# Reshaping a minibinder against an excisionase family DNA binding protein

The target is an excisionase family DNA binding protein from Streptomyces.

Target sequence: MPHSLHEIRSWAATCDVAKAAEALGISKSHLYELIKREQVPFRVVAFGNRYRVITASLIRYLEAT

Starting binder: PSEEESEEEEKRLVEQLFEEGEELLAEELEELLEEEGESKEEAVKKLKKYAKQFERSVSKVLGGEGYEEEIAKFRRKVRRIAKAVMA

Backbone model:
Amino acid sequence: MPHSLHEIRSWAATCDVAKAAEALGISKSHLYELIKREQVPFRVVAFGNRYRVITASLIRYLEAT
Amino acid sequence: PSEEESEEEEKRLVEQLFEEGEELLAEELEELLEEEGESKEEAVKKLKKYAKQFERSVSKVLGGEGYEEEIAKFRRKVRRIAKAVMA
């Protein structure tokens, strides 16, 4: 049950990895690995091992694909 | 989007990123202090390391200048928390 783009726009300025993974249709652990390897095409901020995905950046990627 | 919409969106993003940074500080500190065997000194050292990483991470996202006051406020919060823990 993937999230619609309209629903994602209502999220906060950032979202956690679990929410981003749901929007992308991949597992949380897969997305976490991609983020650690700097292999994601959207913006992510980090605090130690905590990550927040920039919601607008995720939306722009989803709109382009 | 128009230039006006883009600037307002960036300002909201800046404000929310640093607001979230302060929440992350509080959450991470709680976890660090709850771990058995971790000293207050080690917890504060890790917290400061993570705060610096966050600043660099935000700089990559935002690019450019204009966030010095937000950074200064954030650094003051980190120092205040560190002092409170060590008291």

All structures and binding outcomes here are computed predictions, with no measurements behind them.

## Design 1: L13E/E28Q

According to the prediction, L13E/E28Q binds worse than the starting binder, our first baseline. In that baseline, binder Leu13 rests against target Ile54, while Glu28 touches target Phe47 and pairs with Arg50. The variant has no reliable bound structure, but charging a hydrophobic contact and neutralizing a salt bridge could each hurt.

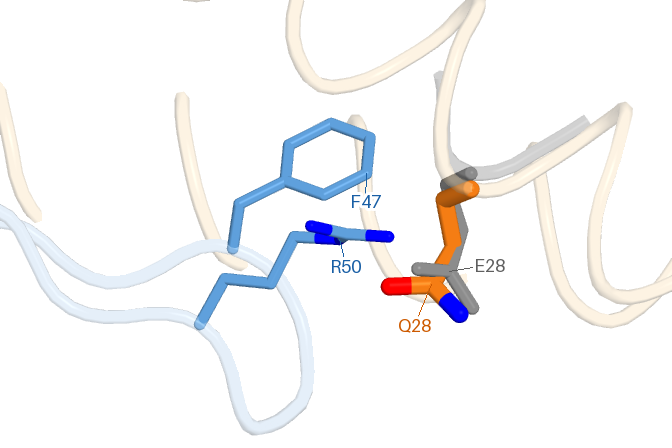
E28Q is overlaid on the baseline pose near target Phe47 and Arg50, with the old side chain gray, the new one orange and target residues blue. Here and below, any dashes link polar atoms that lie close in one sampled model; the text counts only contacts that most of the models share.

## Design 2: E9R/L24Q/A51L/Q53H

Here's the deal with E9R/L24Q/A51L/Q53H: it is predicted to bind far worse. Originally, binder Leu24 lies against target Phe47, Ala51 grazes that ring, Glu9 grazes target Arg60, and Gln53 hydrogen-bonds to the target's Gly48 backbone. No dependable pose emerges. Disturbing the hydrophobic surroundings of Phe47 is one plausible cause.

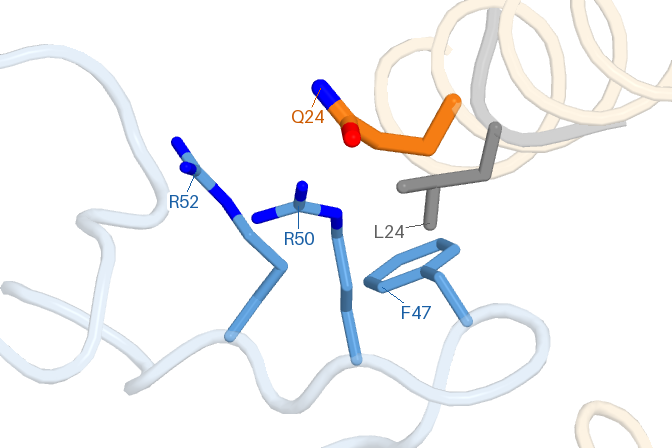
L24Q is shown with target Phe47, Arg50 and Arg52.

## Design 3: L13I/E20L/E31R/Q53Y

Under L13I/E20L/E31R/Q53Y, the interface is expected to weaken. The changes remove binder Glu20 and Glu31, which pair with target Arg52 and Arg50 respectively, and alter the residues meeting target Ile54 and Gly48. The new arrangement is uncertain, though an arginine at binder position 31 may repel Arg50.

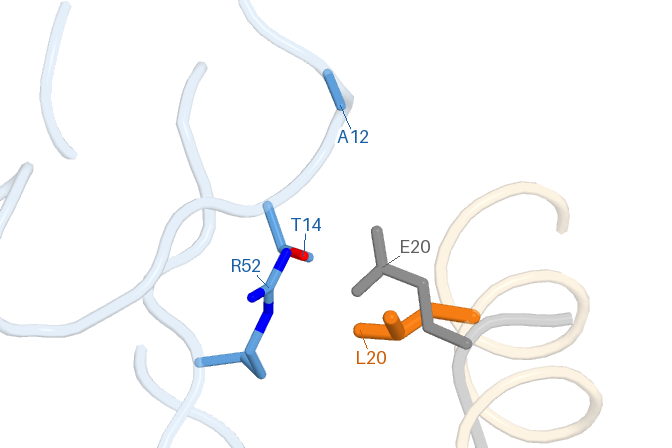
E20L appears beside target Ala12, Thr14 and Arg52.

## Design 4: L25I/A51N/S57N/V61M

When it comes to L25I/A51N/S57N/V61M, predicted binding gets worse. Binder positions 25 and 51 border target Phe47, Ser57 hydrogen-bonds to the target's Ala46 backbone, and Val61 touches target Arg43 and Ile54. Larger side chains may fit poorly against these strands, but the variant cannot be placed reliably.

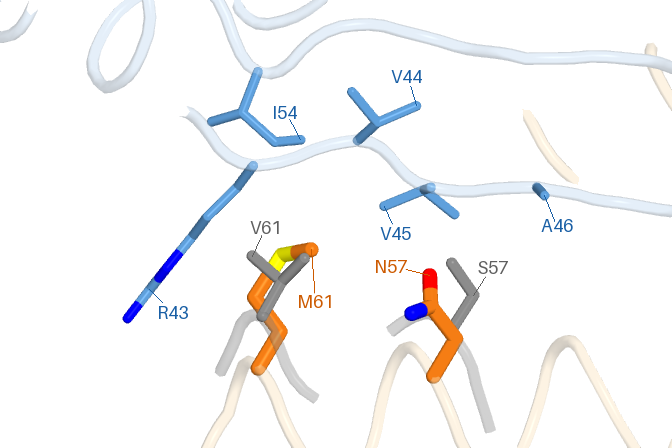
V61M and S57N are shown with target Arg43, Val45, Ala46 and Ile54.

## Design 5: Q16E/E20V/E31D/V61L

For Q16E/E20V/E31D/V61L, the computed consequence is that binding improves. On the binder's first helix, Glu16 now presses against target Ala13 and hydrogen-bonds to its backbone. Val20 gives up the bonds to target Thr14 and Arg52 and simply rests against Arg52, while Asp31 keeps the salt bridge to target Arg50.

On the second helix, Leu61 adds a backbone hydrogen bond to target Arg43, and Ala51 settles against target Phe47. This design alone cannot apportion the credit. All four changes enter the baseline.

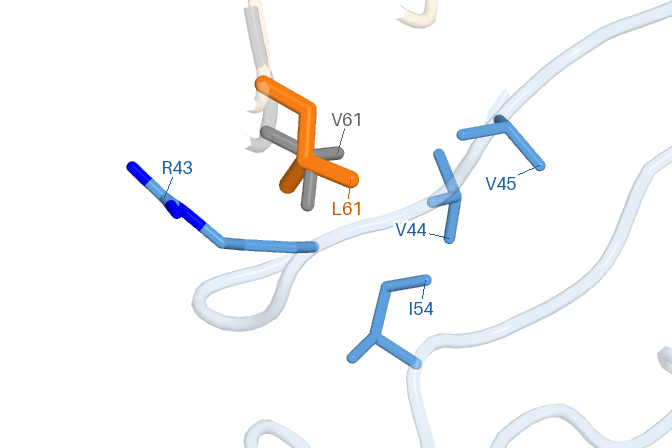
V61L is shown with target Arg43, Val44, Val45 and Ile54.

## Design 6: E16D/L17I/V20E/L25F

Per the model, binding after E16D/L17I/V20E/L25F falls below the baseline. The binder's shorter Asp16 hardly reaches target Ala13, position 17 shifts from target Val45 to Ile54, and Phe25 still meets target Phe47. Glu20 gains hydrogen bonds to target Ala13 and Thr14, but binder Leu24 and Glu27 lose target Arg50, and Leu47 loses Phe47. These losses may outweigh the new bonds.

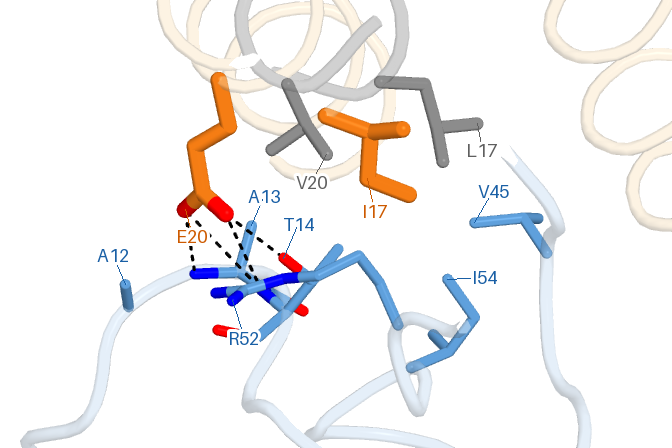
V20E and L17I appear with target Ala13, Thr14, Val45, Arg52 and Ile54.

## Design 7: E28D

The prediction has E28D binding worse than the baseline. Binder Asp28 retains both the contact with target Phe47 and the salt bridge to Arg50, so the contacts do not explain the decline. Conserving a charge does not guarantee an equivalent residue.

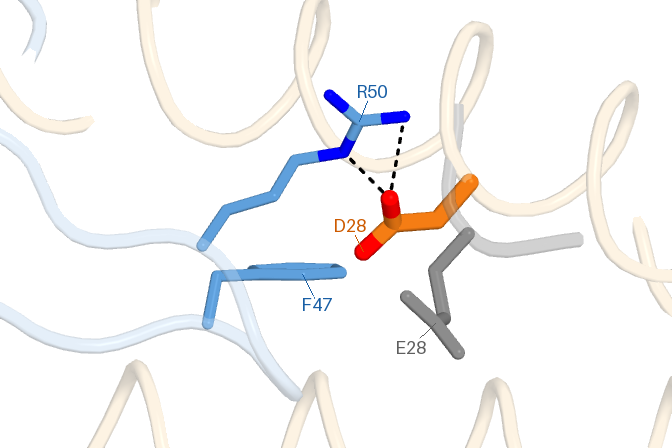
E28D is shown beside target Phe47 and Arg50.

## Design 8: V20A/L25F/Y50F/F54L

The story with V20A/L25F/Y50F/F54L is far worse predicted binding. In the baseline, binder Val20 touches target Arg52, while Leu25, Tyr50 and Phe54 gather around target Phe47. Reshaping three walls of that pocket may spoil its fit, although there is no trustworthy pose to confirm this.

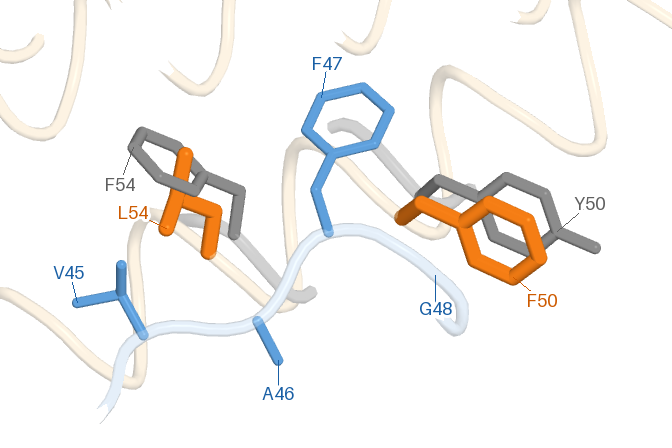
Y50F and F54L are overlaid on the baseline pose near target Val45, Ala46, Phe47 and Gly48.

## Design 9: V20E

Under V20E alone, the modelled interface becomes weaker. Binder Glu20 recovers its hydrogen bond to target Thr14 and salt bridge to Arg52, but binder Leu24 loses target Arg50. The polar bonds may not repay that loss plus the cost of stripping water from a carboxylate.

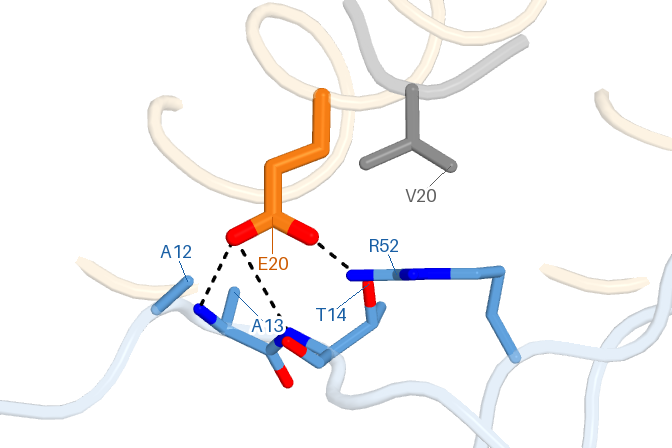
V20E is shown with target Ala12, Ala13, Thr14 and Arg52.

## Design 10: F54V

As for F54V, computed binding gets worse. Binder Phe54 spans target Val45 and Phe47, whereas valine reaches only Phe47. Binder residues 17, 20 and 57 gain contact with that ring, but Leu25 loses it, and Leu17 and Leu24 lose target Val45 and Arg52 respectively. The large aromatic side chain probably organizes the surrounding packing.

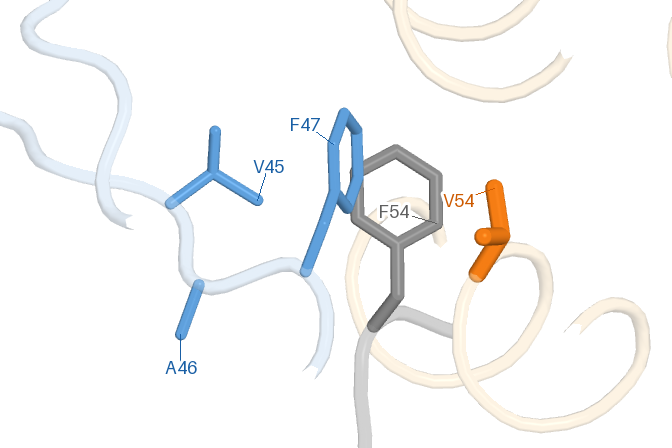
F54V appears beside target Val45, Ala46 and Phe47.

## Design 11: E16R

The predicted consequence of E16R is that binding holds about level. Binder Arg16 loses the hydrogen bond to target Ala13 but still leans on it, and binder Gln53 gains contact with target Ala46. Charge seems to matter little here. The baseline keeps Glu16.

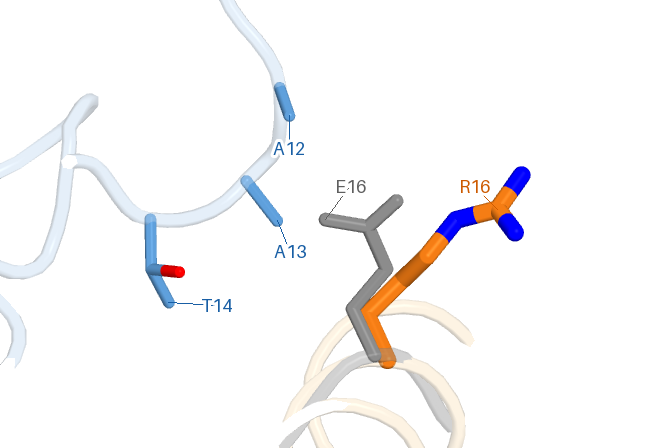
E16R is shown with target Ala12, Ala13 and Thr14.

## Design 12: L61A

Per the model, L61A moves binding upward. Binder Ala61 sheds leucine's packing against target Arg43 and Ile54 but keeps the backbone hydrogen bond to Arg43. Binder Leu17 now reaches Ile54, and Gln53 and Phe54 meet target Ala46. Less bulk may let the helices seat more closely. Ala61 joins the baseline.

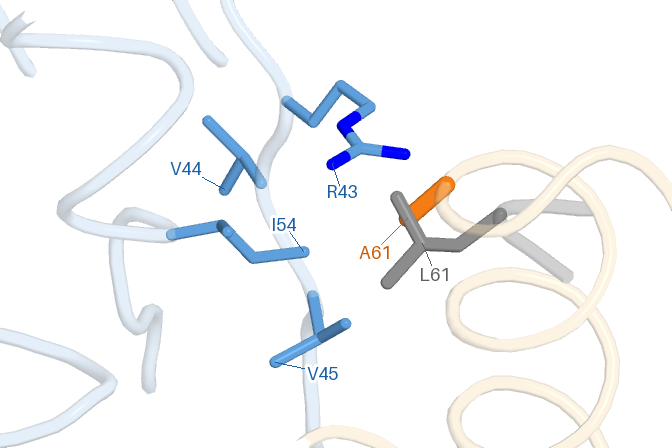
L61A appears with target Arg43, Val44, Val45 and Ile54.

## Design 13: L17F/Y50W

According to the prediction, L17F/Y50W binds far worse than the baseline. Beforehand, binder Leu17 fits against target Val45 and Ile54, and Tyr50 against target Phe47 and Gly48. Both changes add bulk, so crowding is plausible, but no convincing pose shows whether either is responsible.

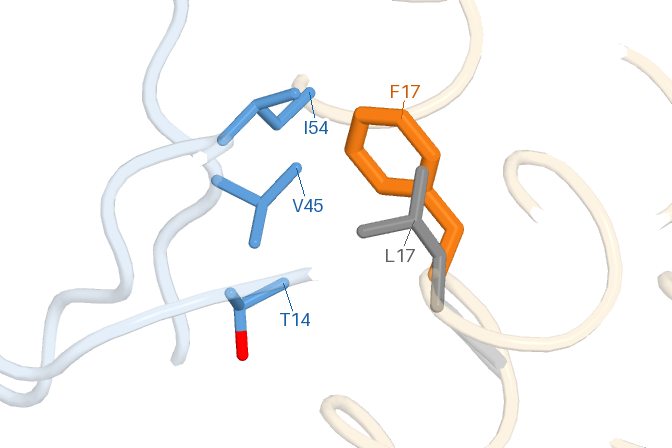
L17F is overlaid on the baseline pose near target Thr14, Val45 and Ile54.

## Design 14: V20E

Here's the deal with V20E on the Ala61 baseline: predicted binding is far worse. Binder Glu20 bonds to target Ala13, Thr14 and Arg52, yet binder Leu17, Leu24 and Ala51 lose target Val45, Arg50 and Phe47 respectively. Satisfying the glutamate appears to draw the binder away from its packing on the strands.

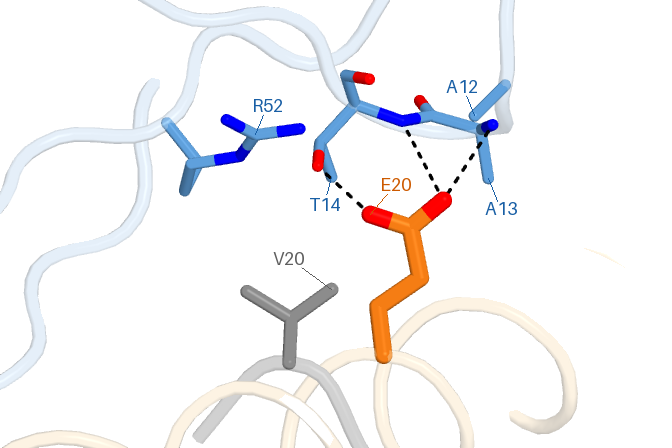
V20E appears beside target Ala12, Ala13, Thr14 and Arg52.

## Design 15: P1S/L17V

Under P1S/L17V, the interface is expected to strengthen. Binder position 1 lies in a loop and has no lasting target contact before or after. Val17 only brushes target Thr14, Val45 and Ile54, where leucine packed against the latter two. The contacts do not explain the gain, though relief of crowding is possible. Both changes enter the baseline.

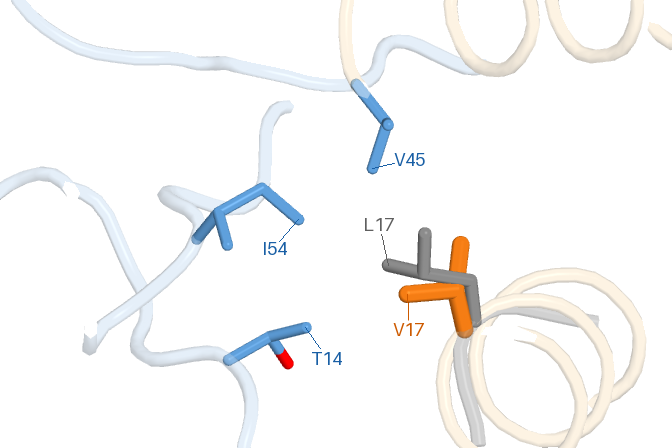
L17V is shown with target Thr14, Val45 and Ile54.

## Design 16: V20E/S57T

When it comes to V20E/S57T, modelled binding gets worse. Binder Thr57 preserves serine's contacts with target Val45 and Ala46. Glu20 leaves target Arg52 and hydrogen-bonds to Ala13 and Thr14, while binder Glu16 loses Ala13, and Leu24 and Glu27 lose target Arg50. Earlier designs make V20E the likelier cause, but S57T is never tested alone.

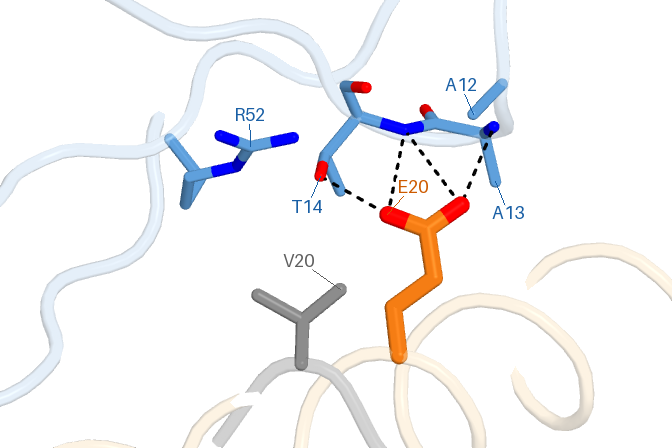
V20E is drawn with target Ala12, Ala13, Thr14 and Arg52.

## What this target wants from a binder

Design 15 is the best overall, carrying P1S/Q16E/L17V/E20V/E31D/V61A. It is predicted to bind far better than the start, with a confidently modelled interface.

Final binder: SSEEESEEEEKRLVEEVFEVGEELLAEELEDLLEEEGESKEEAVKKLKKYAKQFERSVSKALGGEGYEEEIAKFRRKVRRIAKAVMA

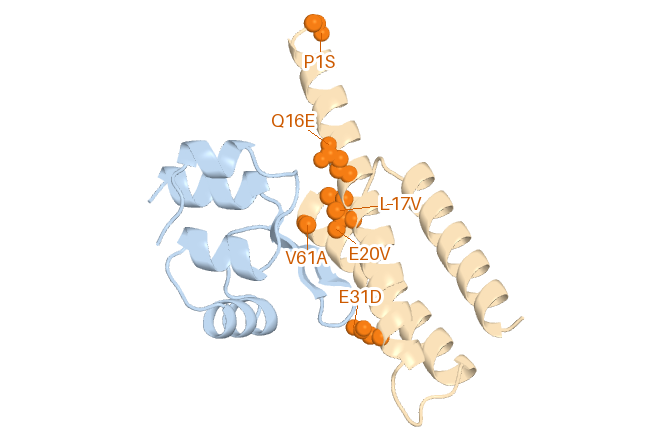
The final complex shows the target in pale blue and the binder in pale orange, with side chains that differ from the start as orange spheres.

The predictions favor a hydrophobic pocket around target Phe47, built from binder Leu24, Leu25, Leu47, Tyr50, Ala51 and Phe54, with a large ring preferred over valine at 54. Beside it, binder Glu27, Glu28 and Asp31 offer negative charges to target Arg50, and glutamate beats aspartate at 28. The binder's polar Gln53 and Ser57 hydrogen-bond to the target backbone at Gly48 and Ala46, while Lys60 pairs with target Glu38.

Elsewhere on the binder, the predictions favor compact nonpolar residues: alanine at 61, valine at 20 and probably valine at 17. Position 16 tolerates either charge. They argue against glutamate at 20, whose extra hydrogen bonds repeatedly come with lost packing elsewhere. More tentatively, since those changes come in groups, they also discourage added bulk at 17 and bulkier or more polar residues in the Phe47 pocket.